# Shaping a nanobody against protein-L-isoaspartate O-methyltransferase

A histidine on a helix is the most distinctive residue of this site on protein-L-isoaspartate O-methyltransferase. Around it lie strands bearing small hydrophobic side chains and loops rich in acidic ones. Every structure and binding outcome here came from computational prediction, and nothing was measured in an assay.

Target sequence: MTDFAARRTMMVDTQVRPSDVTKFPIIEAMLAVPRESFVPGARREAAYAGDNLDIGGRVLLEPRTLAKMLDALDIQPHDLVLDIGCGLGYSSAVIARMAEAVVALEDDADRAAQAEARLAQEGVDTVAMVVGPLAGGAAKHGPYDVIVVEGAAEELPEAIAAQLSEGGRIGCLFAQGALGLCRIGRKAGGRISWRTAFHASAPVLPGFERPRGFTL

Starting nanobody: QVQLQESGGGLVQPGGSLTLSCAASGYYFKLYVMGWFRQAPGKENEGVAAIRPASGYTTYADSVKGRFTISRDNAKDTVYLRMNSLKPEDTAIYYCASRPLSRRGSDEYDYWGQGTQVTVSS

Numbering is sequential along each chain and follows no antibody scheme. Replacements are always in the binder, and each variant was built on the current lead, the best design up to that point.

## 1. A54F and S106G

Together, A54F and S106G greatly weakened predicted binding. In CDR2, the backbone of Ala54 had hydrogen-bonded to target Glu100. Phe54 lay against target Ala101 and Thr126 instead, and binder Pro53 and Lys30 lost packing contacts. The ring may have crowded this edge of the site. Position 106 made no steady contact either way. The starting design remained the lead.

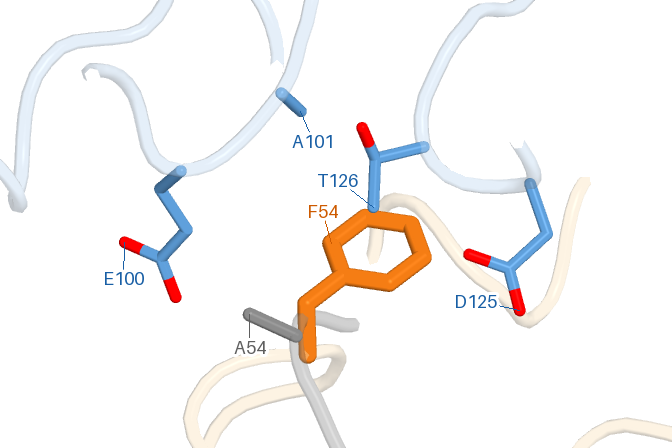
A54F near target Glu100, Ala101 and Thr126, with the old side chain gray, the new one orange and target residues blue. Only one of the repeated predictions is pictured each time, with dashes for its possible hydrogen bonds; the text goes by what most predictions agree on, which may be fewer bonds.

## 2. K30I and S106T

For predicted binding, K30I with S106T was beneficial. In CDR1, Lys30 had touched target Asp125 and hydrogen-bonded to the backbone of Val127. Ile30 rested along target Thr126, Val127 and Ala128, a stretch that plausibly suits a compact hydrophobic side chain. Binder Tyr28 also gained a hydrogen bond to the backbone of target Met129, while Thr106 stayed off the interface. Both replacements were carried forward.

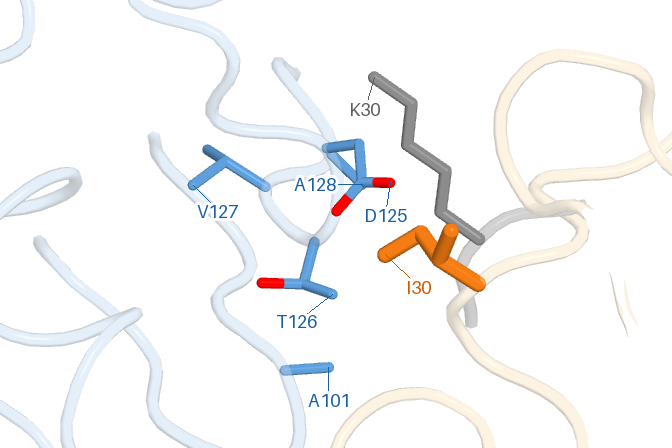
K30I beside target Asp125, Thr126, Val127 and Ala128.

## 3. Y28F, I30Y and R52H

Carrying Y28F, I30Y and R52H, the binder was expected to attach far less firmly. Without the hydroxyl, Phe28 lost the bond to target Met129, and its contact with Val130 went too. His52 still touched target Glu100 but lacked the salt bridge that Arg52 had made. Tyr30 added a hydrogen bond to the backbone of target Val127, evidently without making up the difference. The lead was unchanged.

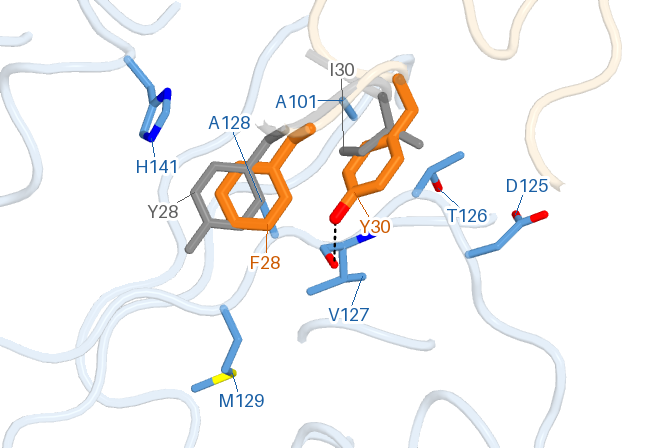
I30Y and Y28F near target Thr126, Val127, Ala128, Met129 and His141.

## 4. M34T and P53S

The M34T and P53S variant came out as an improved binder in the prediction. Residue 34 never held a steady contact, and Ser53 gave up the one Pro53 had made with target Glu100. Binder Ser55 moved against that glutamate, while Ala54 lost its backbone bond and Arg52 its packing there, though the salt bridge survived. Removing proline may have let CDR2 resettle, but the contacts alone did not explain the gain. This became the lead.

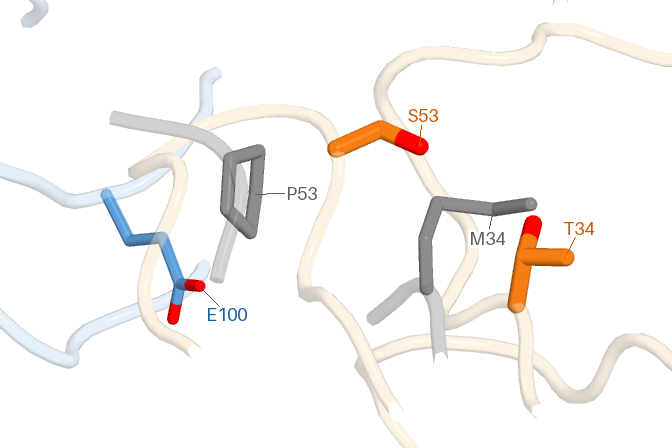
P53S and M34T, with target Glu100 drawn.

## 5. Y28S, I30H and L101R

Relative to the current lead, Y28S, I30H and L101R made the predicted interaction much weaker. No reliable binding arrangement emerged. Binder Tyr28 had covered target Ala128, Val130 and His141, Ile30 had lain along Thr126 and Val127, and Leu101 in CDR3 had touched Glu100. Making all three more polar probably removed too much hydrophobic surface, and none was kept.

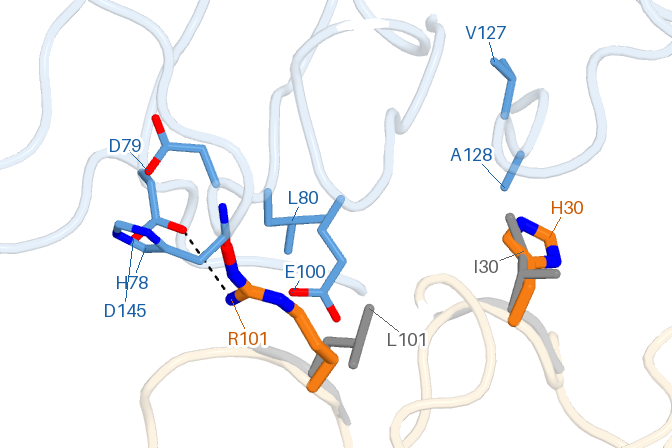
I30H and L101R near target His78, Leu80, Glu100, Val127 and Ala128.

## 6. Y28Q and L31H

As for Y28Q with L31H, the binder ended up with far worse predicted binding. Again its position on the target was uncertain. In CDR1, Leu31 had nestled among target Val103, Ala128 and His141, sharing the last two with binder Tyr28. Glutamine and histidine carry polar groups that are costly to bury on such a patch. The lead stood.

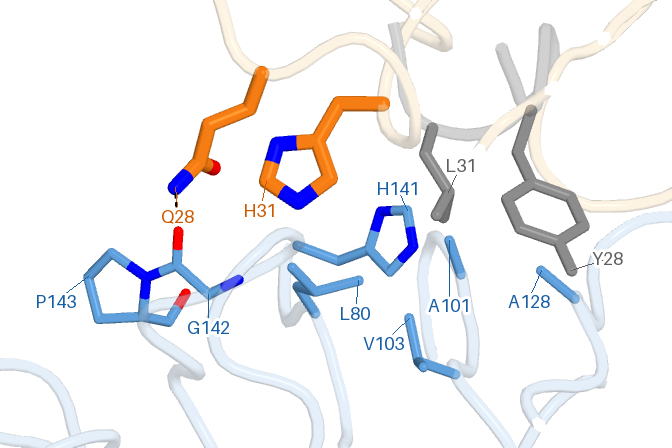
L31H and Y28Q near target Val103, Ala128 and His141.

## 7. Y28I, I30L and G105D

The combination of Y28I, I30L and G105D strengthened predicted binding. Ile28 kept only the contact with target His141, so tyrosine's wider reach and hydrogen bond were dispensable here. Leu30 spanned target Thr126, Val127 and Ala128, the last of which Ile30 had no longer reached in the lead. Residue 105 made no steady contact before or after. A better aliphatic fit in CDR1 was plausible, though no replacement was isolated. All three were carried forward.

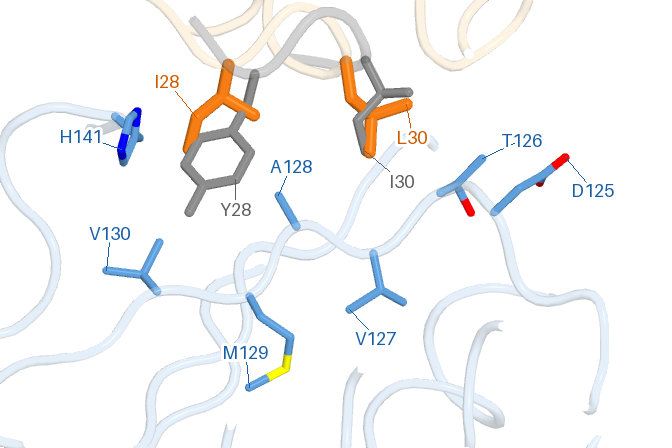
I30L and Y28I beside target Thr126, Val127, Ala128 and His141.

## 8. S55N and S102R

For predicted binding, S55N with S102R was harmful. Asn55 stayed against target Glu100 but lost the hydrogen bond Ser55 had made to it. In CDR3, Arg102 preserved serine's bond to the backbone of target Gly142 and also reached Pro143. The missing bond or the cost of ordering a long arginine could have been responsible. Both serines stayed in the lead.

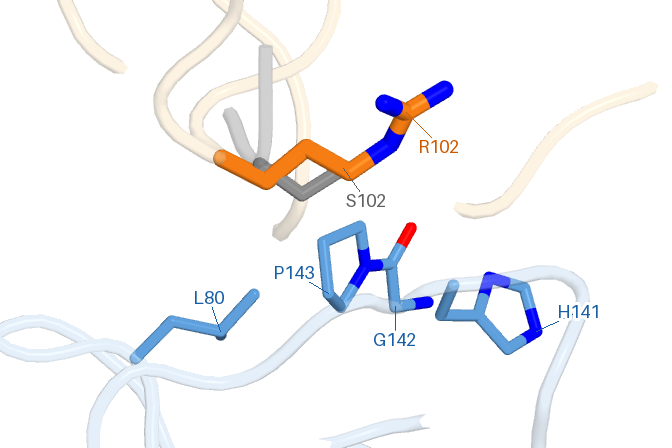
S102R near target His141, Gly142 and Pro143.

## 9. I28Y, L30K and P100L

With I28Y, L30K and P100L, the binder was predicted to hold on much less firmly. Tyr28 recovered its contacts with target Ala128, Met129 and Val130. Lys30 bonded to the backbone of target Val127 but lost leucine's packing there. Binder Leu100 grazed target Lys140 and His141, where proline had made no steady contact. The added contacts did not account for the result, which may have reflected burying lysine or loosening CDR3. The variant was dropped.

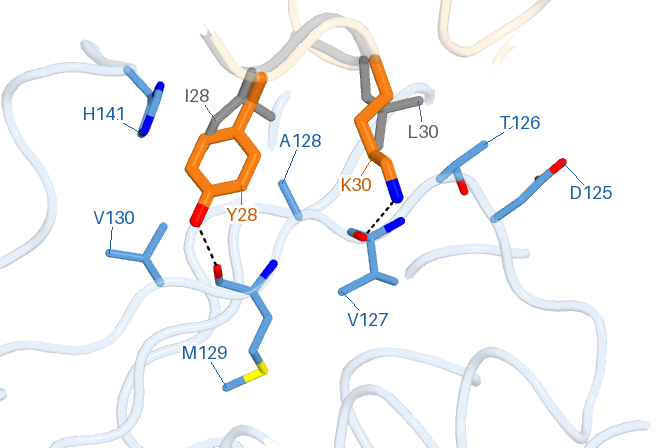
L30K and I28Y near target Val127, Ala128, Met129, Val130 and His141.

## 10. L31D, A54F and L101F

For L31D, A54F and L101F, the computed verdict was a severely impaired binder. It found no dependable placement. Asp31 introduced a charge where leucine had met target Val103 and Ala128, a likely penalty. Rings also replaced binder Ala54, which had rested on target Glu100, and Leu101, which had only brushed Glu100 and Ala101. The lead did not change.

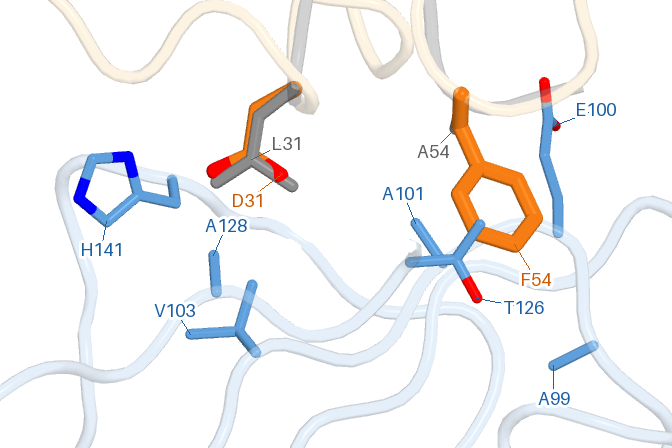
L31D and A54F laid onto the earlier design's pose, near target Glu100, Val103, Ala128 and His141.

## 11. R52G and L101W

Compared with the current lead, R52G and L101W left the modelled interaction far weaker. Trp101 made fuller contact than leucine, lying against target His78 and Glu100 and bonding to the His78 backbone. However, Gly52 could form no salt bridge with target Glu100, and binder Ser55 lost its packing there. That suggested the charge pair mattered more than the added aromatic surface. Neither replacement was kept.

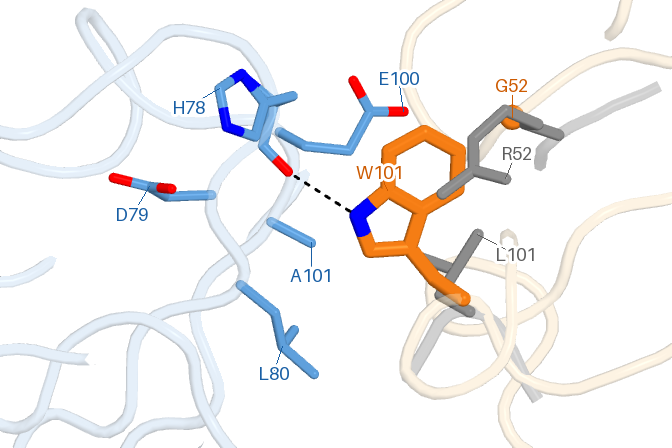
L101W and R52G near target His78, Leu80 and Glu100.

## 12. L30Y and S55K

As for L30Y with S55K, predicted binding ended up much worse. Tyr30 retained leucine's contacts and added hydrogen bonds to the backbone of target Val127 and Ala128. Lys55 traded serine's bond to target Glu100 for one to the Ala96 backbone, and formed no salt bridge despite its charge. Both larger side chains may have fitted awkwardly, though the contacts gave no clear cause. The lead was retained.

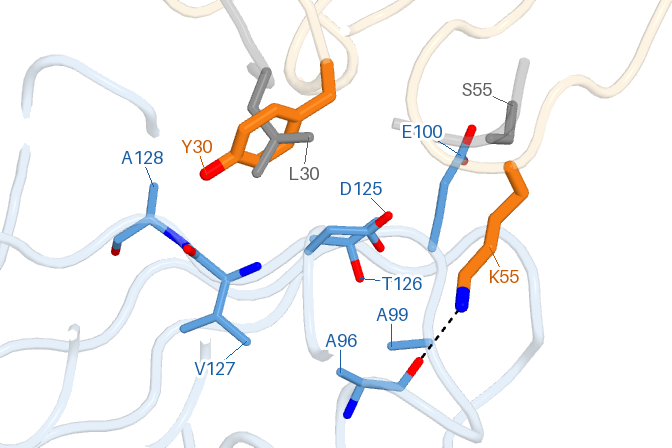
L30Y and S55K near target Ala96, Glu100, Val127 and Ala128.

## 13. L31Q and R52S

Introducing L31Q and R52S sharply weakened predicted binding. The complex could not be modelled with confidence. Gln31 put an amide in place of the leucine facing target Val103 and Ala128, and Ser52 had neither the charge nor the reach to pair with target Glu100 as arginine had. Two likely anchors went at once, and the variant was set aside.

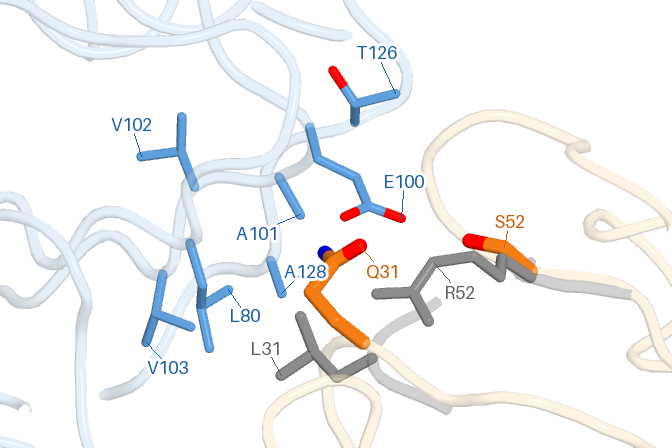
L31Q and R52S laid onto the earlier design's pose, near target Glu100, Val103 and Ala128.

## 14. L31M and L101D

For modelled binding, L31M with L101D was very harmful. The nanobody adopted a different pose, in which Met31 kept target Val103 and His141 but exchanged Ala128 for Leu80. Asp101 lost the light contact that leucine had made with target Glu100 and Ala101. Repulsion from that glutamate was a possible cause, so methionine could not be judged separately. The lead stood.

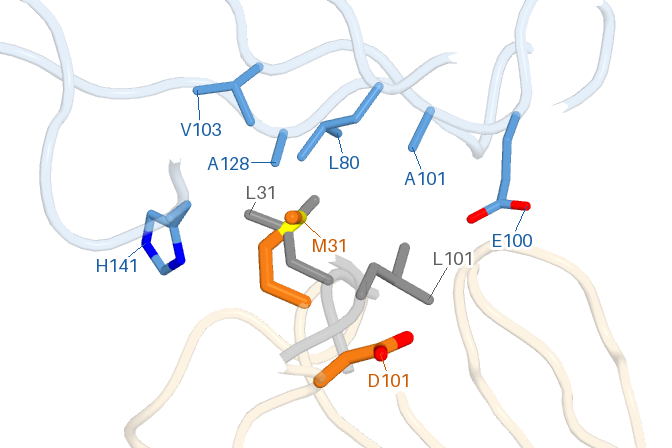
L31M and L101D near target Leu80, Glu100, Val103 and His141.

## 15. I28F, R52Y and R104T

Carrying I28F, R52Y and R104T, the binder was expected to attach far less firmly. No trustworthy pose resulted. Binder Arg52 had paired with target Glu100, while Arg104 in CDR3 had paired with Asp145 and bonded to the His78 backbone. Losing both positive charges probably mattered more than placing phenylalanine where Ile28 had met target His141. None was adopted.

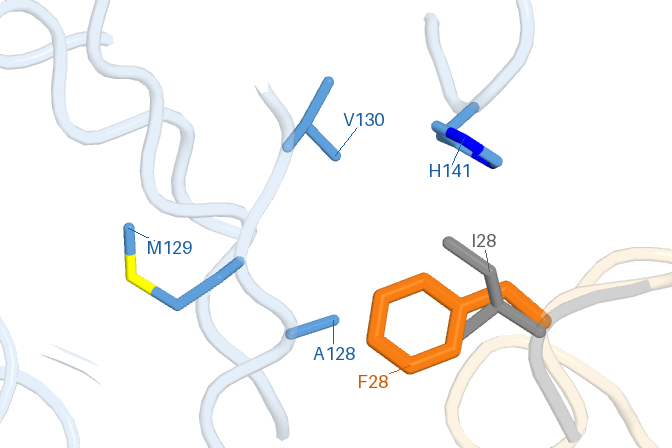
I28F laid onto the earlier design's pose, near target Ala128, Val130 and His141.

## The best design and what the target wants

The best design was variant 7, which differed from the start by Y28I, K30L, M34T, P53S, G105D and S106T. Its predicted binding was far better than the starting nanobody's, and its interface was modelled with confidence.

Final nanobody: QVQLQESGGGLVQPGGSLTLSCAASGYIFLLYVTGWFRQAPGKENEGVAAIRSASGYTTYADSVKGRFTISRDNAKDTVYLRMNSLKPEDTAIYYCASRPLSRRDTDEYDYWGQGTQVTVSS

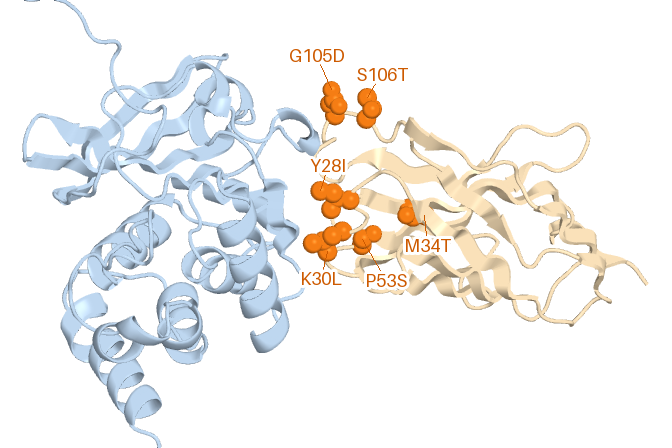
The final complex, with the target pale blue, the binder pale orange and side chains that differ from the start as orange spheres.

Since replacements always came in groups, these preferences are inferences. The predictions favored an aliphatic CDR1: Ile28 against target His141, Leu30 along Thr126 to Ala128, and Leu31 among Val103, Ala128 and His141.

Around that patch they favored binder Arg52 paired with target Glu100 and binder Arg104 paired with target Asp145. Small side chains completed the interface, with binder Ala54 and Ser55 against target Glu100 and binder Ser102 bonded to the backbone of target Gly142.

The predictions argued against polar or charged residues at binder position 31, removing Arg52, enlarging positions 54 or 55, and putting tyrosine at 30. Every variant that replaced binder Leu101 also fared poorly, despite its light contact. Extra hydrogen bonds were no guarantee of better predicted binding, and the designs that did best kept the hydrophobic patch and the salt bridges together.